Substitutions in a minibinder against a fungal EH domain

The target is the EH domain of Increased rDNA silencing protein 4 from Coccidioides immitis.

Target sequence: ERKRYEEVWEANRGVARFGVMHDPNVDQKVIRKSLAYEDLVVDLVVRDIWSRSRLPQAELAKIWKLVSHDAVGMLSREEFVVGMWLIDQCLKGHGLPTNVPKSVWKSVQ

Starting binder: SDDELDPEEFPNDEDLTEDDYEVLLLYRKLLYKQYKAAGDTERAKYAKRAYRIAKRKYKKLKKKNQ

This is the structural model for those sequences.
């Protein structure tokens, strides 16, 4: 399960997925700046992926708040993977915890 | 309101640096173009709105930092 979640993260992180690294019609200064964010998944990509679960948007927003530690509008690898796990727990009929246990965070490091 | 992207709804675009906004705007614009090309009008509309809101906040931040 963790390996599957990490494959989804890998396919969707950063800007490389857009195929614009050498596109002269895209601002290359901003693309180079985006390399500092290459391991992150942007919020709208996360929203697109997580909405495929068909969970209510309010529940997805709770999951985001449970895993997001930075105010950058993006999720790290660990945050995204834990979020995917929480989505799967919800789909199995489990409730969301008040806080994600530290043991869960350690398991995805 | 229905006309604003709620910061608590899902995308969180407050307290960002200028560089954060520039990257976020790039990604939201690219997503808009992808959704539009795929004919996914609902997601394209959402991405366009998210882009406009972030652009306005970015312009305010740049002005504040001058």
């Amino acid at each position: 399960e963790r390996k599957r979640y990490e494959e989804v993260w890998e396919a969707n992180r950063g800007v490389a997925r857009f195929g614009v690294m050498h596109d002269p019609n895209v601002d290359q200064k901003v693309i180079r700046k985006s390399l500092a964010y290459e391991d992150l998944v942007v919020d709208l990509v996360v929203r697109d992926i997580w909405s495929r679960s068909r969970l209510p948007q309010a529940e997805l927003a709770k999951i985001w708040k449970l895993v997001s530690h930075d105010a950058v509008g993006m999720l790290s690898r660990e945050e995204f993977v834990v979020g995917m796990w929480l989505i799967d727990q919800c789909l199995k009929g489990h409730g969301l915890p008040t806080n994600v246990p530290k043991s869960v965070w350690k398991s995805v490091q | 309101s229905d006309d604003e992207l709620d910061p608590e709804e899902f995308p969180n675009d407050e307290d960002l640096t200028e560089d954060d906004y520039e990257v976020l705007l790039l990604y939201r614009k690219l997503l808009y173009k992808q959704y539009k090309a795929a004919g996914d009008t609902e997601r394209a509309k959402y991405a366009k709105r998210a882009y406009r809101i972030a652009k306005r906040k970015y312009k305010k931040l740049k002005k504040k930092n001058q």

All structures and outcomes here are computational, so each verdict comes from a prediction rather than an assay.

The first variant, E14→W, is predicted to leave binding about the same. Binder E14 sits in a loop and only grazes target A71, whereas tryptophan lies against target D43, W64, A71, V72 and G73 and hydrogen bonds to D43. The contacts don't explain why this brings no gain. The starting design remains the incumbent, the best so far and the basis for the next variant.

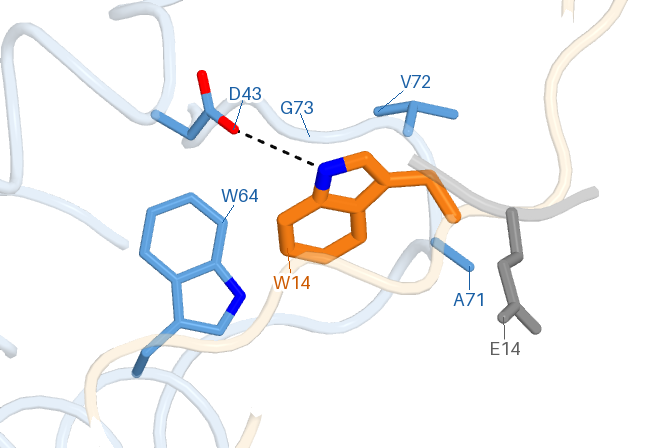
E14→W beside target D43, W64 and A71 to G73, with the old side chain gray, the new one orange and target residues blue. These views use one predicted model apiece and draw its polar contacts as dashes; the text follows the consensus of the predictions, so the two can differ.

L16→K + Y27→F is expected to hurt. In the binder's first helix, Y27 touches target G14, V15, S34, V42 and M74 and hydrogen bonds to the V15 backbone. Phenylalanine lacks the hydroxyl, and meets target A16, V20, Y37 and M74 as the binder settles differently. In the loop, lysine trades leucine's nonpolar contact with target V72 for a hydrogen bond to the A71 backbone. Either substitution could be responsible, and neither is kept.

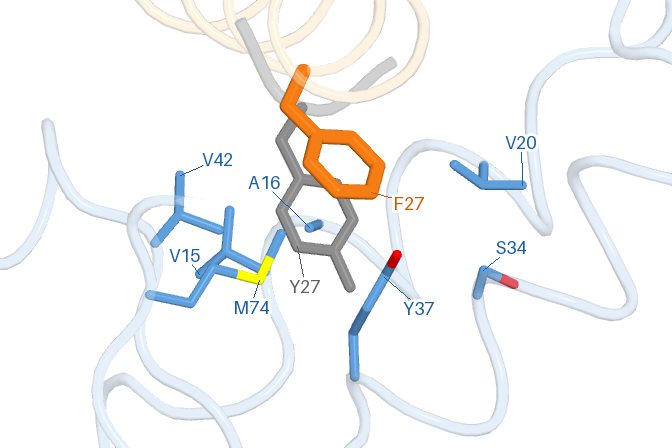
Y27→F among target V15, A16, V20, S34, Y37, V42 and M74.

With E14→M + Y27→S, computed binding goes down. Methionine reaches target G73, but the small serine touches only target V15 and A16. The binder moves, and its D19 loses a salt bridge to target K33. Lost bulk at position 27 is a plausible cause, though the pairing prevents a firm assignment. The incumbent stands.

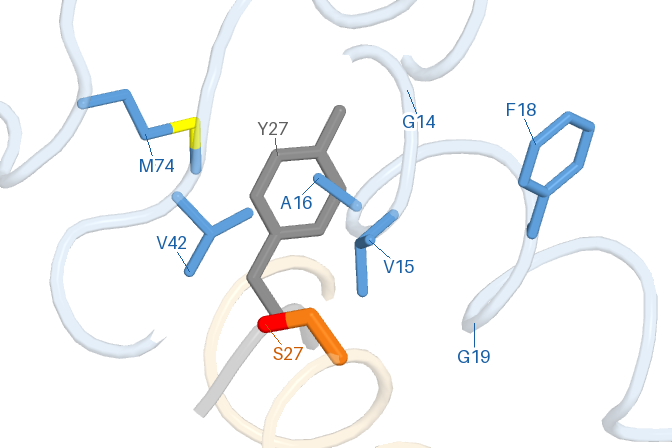
Y27→S with nearby target residues including V15, A16, F18, V42 and M74.

F10→E + N12→Y is predicted to be tolerated, without improvement. Binder F10 rests against target V46, R47, W50 and W64, and glutamate gives up that largely hydrophobic patch. Tyrosine at 12 touches target A71, replacing a backbone hydrogen bond to G73. New salt bridges from binder D2 and D3 to target K65 and R47 may offset the losses. The pair is not adopted.

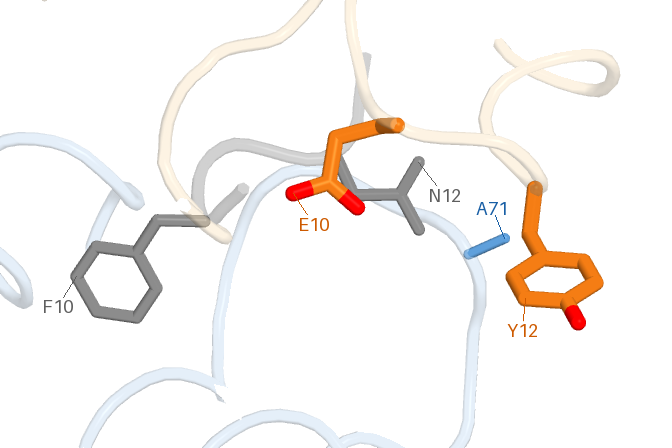
F10→E + N12→Y near target A71, with the old binder superimposed on the new pose.

A50→L, in the binder's second helix, makes little predicted difference. Both side chains touch only target L44, so the extra bulk finds no new partner, and alanine stays.

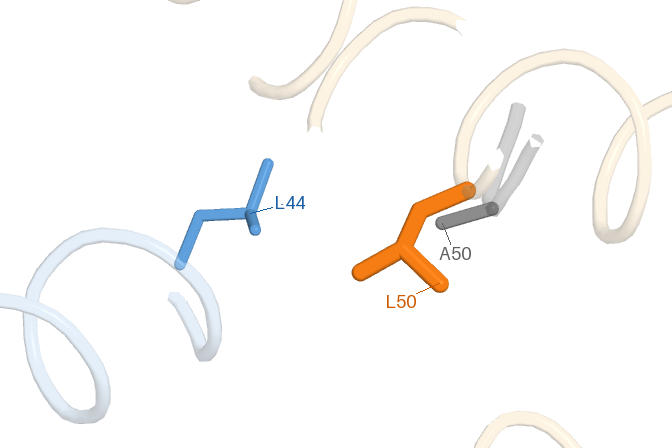
A50→L next to target L44.

D20→A is predicted to diminish binding. From the first helix, binder D20 leans on target Y37 and hydrogen bonds to it through both side chain and backbone. Alanine merely brushes target Y37 and V72. Losing those bonds probably costs this design something, although contacts also change elsewhere. The starting design is still the incumbent.

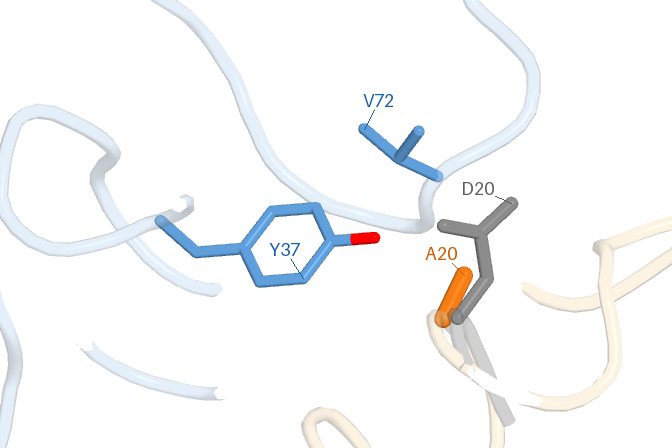
D20→A with target Y37 and V72.

R28→Y is predicted to boost binding. Binder R28, also in the first helix, forms a salt bridge with target D43 and touches L44. Tyrosine keeps both partners, now hydrogen bonding to D43, and adds target V42, while binder L24 gains contact with target M74. An aromatic ring with a polar tip seems well suited to a spot where an acid lies between two hydrophobic residues. This variant becomes the incumbent.

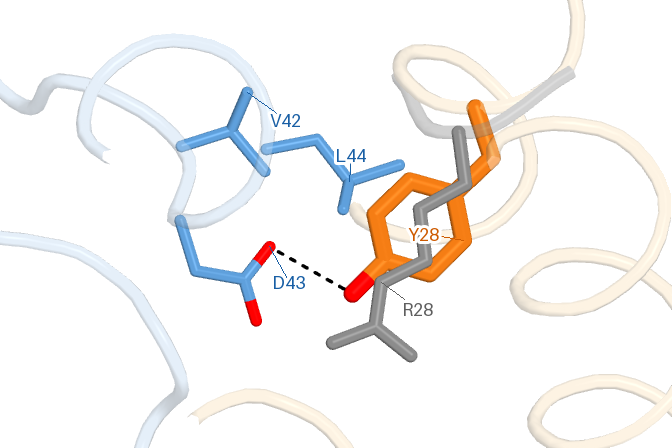
R28→Y against target V42, D43 and L44.

With E8→N + R43→N, computed binding goes up. Binder E8, in the loop, gives up a salt bridge to target K65, and binder R43, in the second helix, gives up one to target D48. The asparagines only skim the target, N8 at D43 and N43 at R47 and D48. Binder Y27 gains target F18, but binder Q34 loses it, so the contacts offer no clear explanation. Both substitutions join the incumbent, with neither individually credited.

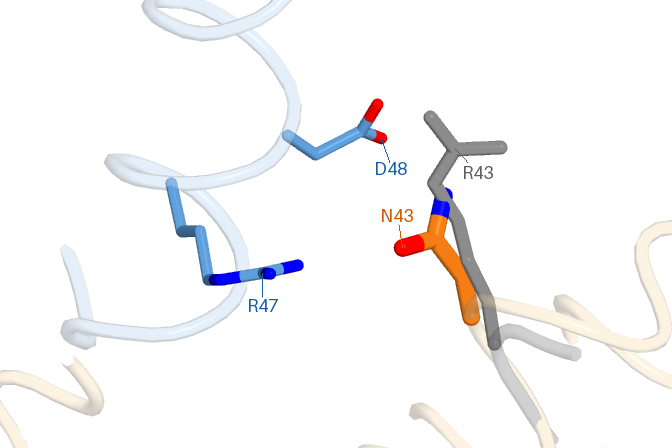
Binder R43→N beside target R47 and D48.

D15→P is predicted to be neutral. Neither aspartate nor proline at this loop position engages the target consistently, which fits the lack of effect. The incumbent keeps aspartate.

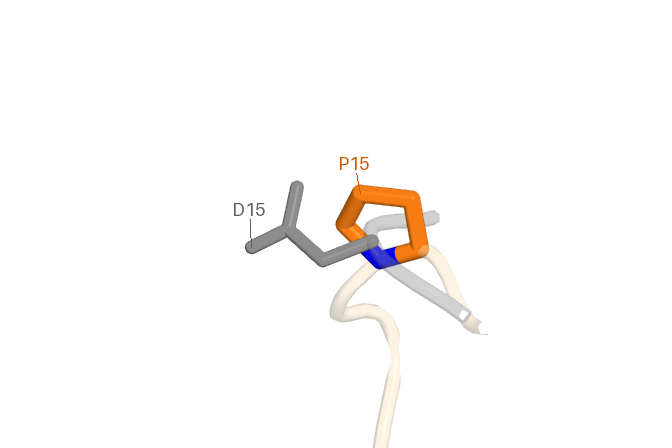
D15→P, with no target residue near enough to show.

L16→F + Y27→L leaves computed binding roughly level. Phenylalanine at 16 retains target V72 and adds A71. Leucine at 27 touches target V15 and V42, where tyrosine in this incumbent spans G14, F18, S34, V42 and M74. Tyrosine therefore appears replaceable here, perhaps because leucine supplies enough hydrophobic bulk or because the larger loop residue compensates. Neither substitution is retained.

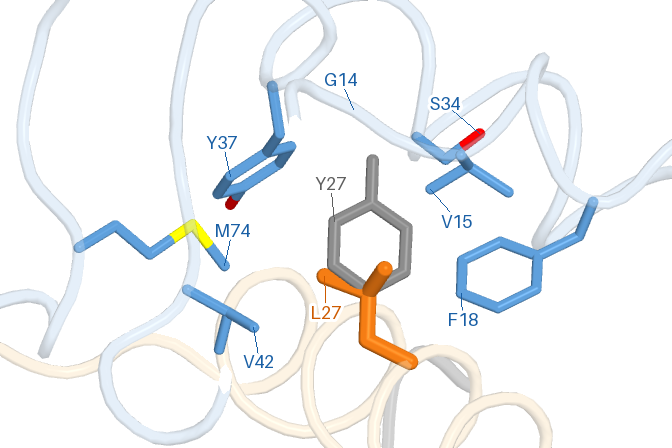
Y27→L among target G14, V15, F18, S34, Y37, V42 and M74.

L5→D + L31→M is predicted to be damaging. Binder loop position 5 has no lasting target contact before or after, and methionine at 31, in the first helix, meets the same target F18, L44 and V45 as leucine. Nearby, binder Q34 loses its hydrogen bond to target R17, and binder Y35 no longer rests against target D48. Flexible methionine may fit less well than branched leucine, but the new charge at 5 cannot be excluded. The pair is dropped.

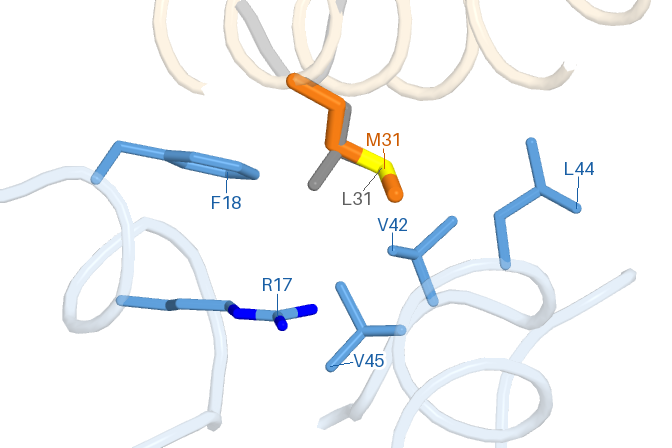
L31→M with target R17, F18, V42, L44 and V45.

V23→M is expected neither to help nor to hurt. At this first-helix position, both residues lie against target K33, S34 and Y37. The site apparently accepts a longer nonpolar side chain without rewarding it, and valine remains.

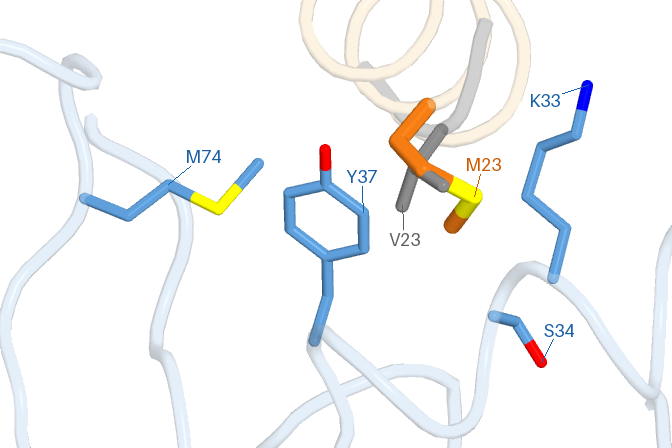
V23→M beside target K33, S34, Y37 and M74.

D13→N + D20→A is predicted to be slightly advantageous. Binder D13 has no regular partner on the target, whereas asparagine hydrogen bonds to target D43, plausibly because the loop can approach that acid more easily without a like charge. Alanine at 20 again loses the bonds to target Y37, but now sits against V72, and binder F10 gains target V46, R47 and W50. Since D20→A alone was unfavorable, it is tempting to credit N13, but the incumbent has also changed since then. Both substitutions are kept.

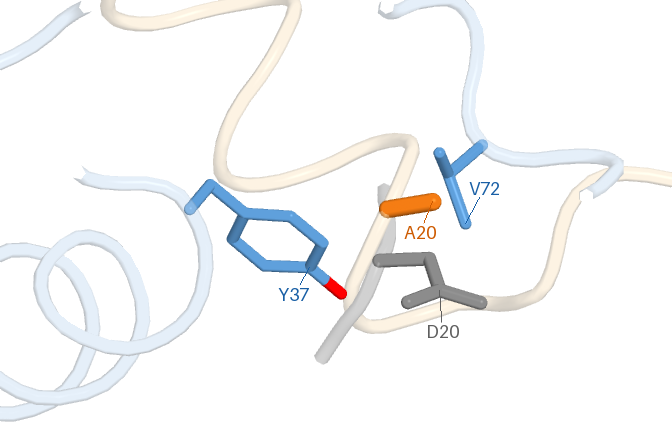
D20→A, from the D13→N + D20→A variant, with target Y37 and V72.

F10→E is predicted to diminish binding. In this incumbent, binder F10 nestles among target V46, R47, W50, L60, A61 and W64. Glutamate holds none of them, and neighboring binder P11 loses target D43, L44 and R47. A carboxylate is a poor match for such a nonpolar surface. Its earlier tolerance alongside N12→Y may reflect compensating contacts in that variant, or a less extensively engaged F10 in the starting design. Phenylalanine stays.

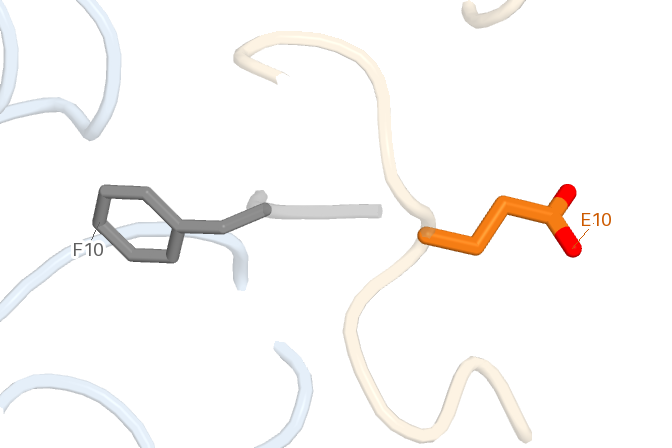
F10→E, with the old binder superimposed on the new pose and no target residue near enough to show.

The best design overall is E8→N + D13→N + D20→A + R28→Y + R43→N. It is predicted to bind far better than the start, and its interface is modelled with confidence.

Final binder: SDDELDPNEFPNNEDLTEDAYEVLLLYYKLLYKQYKAAGDTENAKYAKRAYRIAKRKYKKLKKKNQ

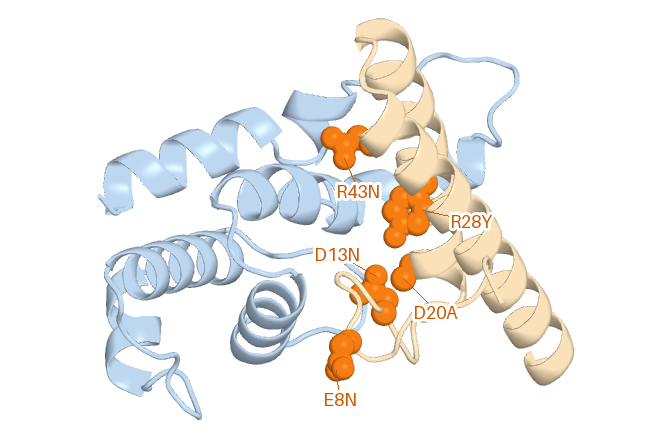
The final complex, with the target pale blue, the binder pale orange and side chains that differ from the start as orange spheres.

For this target, the predictions favor a largely hydrophobic face on the binder's first helix. Binder V23, L24, L26, Y27, L30 and L31 cover a surface that includes target F18, M21, Y37, V42, L44, V45 and M74. The clearest single gain is tyrosine at binder 28, which combines nonpolar contact with a hydrogen bond to target D43. In the loop, they favor an aromatic residue at binder 10 for the patch around target W50 and W64, while binder Y46 and A50 in the second helix help cover target L44.

Polar residues complete the modelled interface: binder D19 and E22 pair with target K33, and binder Q34 and Y35 hydrogen bond to target R17 and D48. Neutral asparagines at binder 8, 13 and 43 are favored only on the evidence of paired substitutions. In the final model, N13 bonds to target D43 and N43 to target R47 and D48.

The predictions argue against an acid at binder 10 or alanine at 20 as lone changes. With less certainty, because each came in a pair, they also disfavor serine or phenylalanine at 27, lysine at 16, methionine at 31 and aspartate at 5. Extra bulk at binder 14, 23 or 50 brings no predicted gain.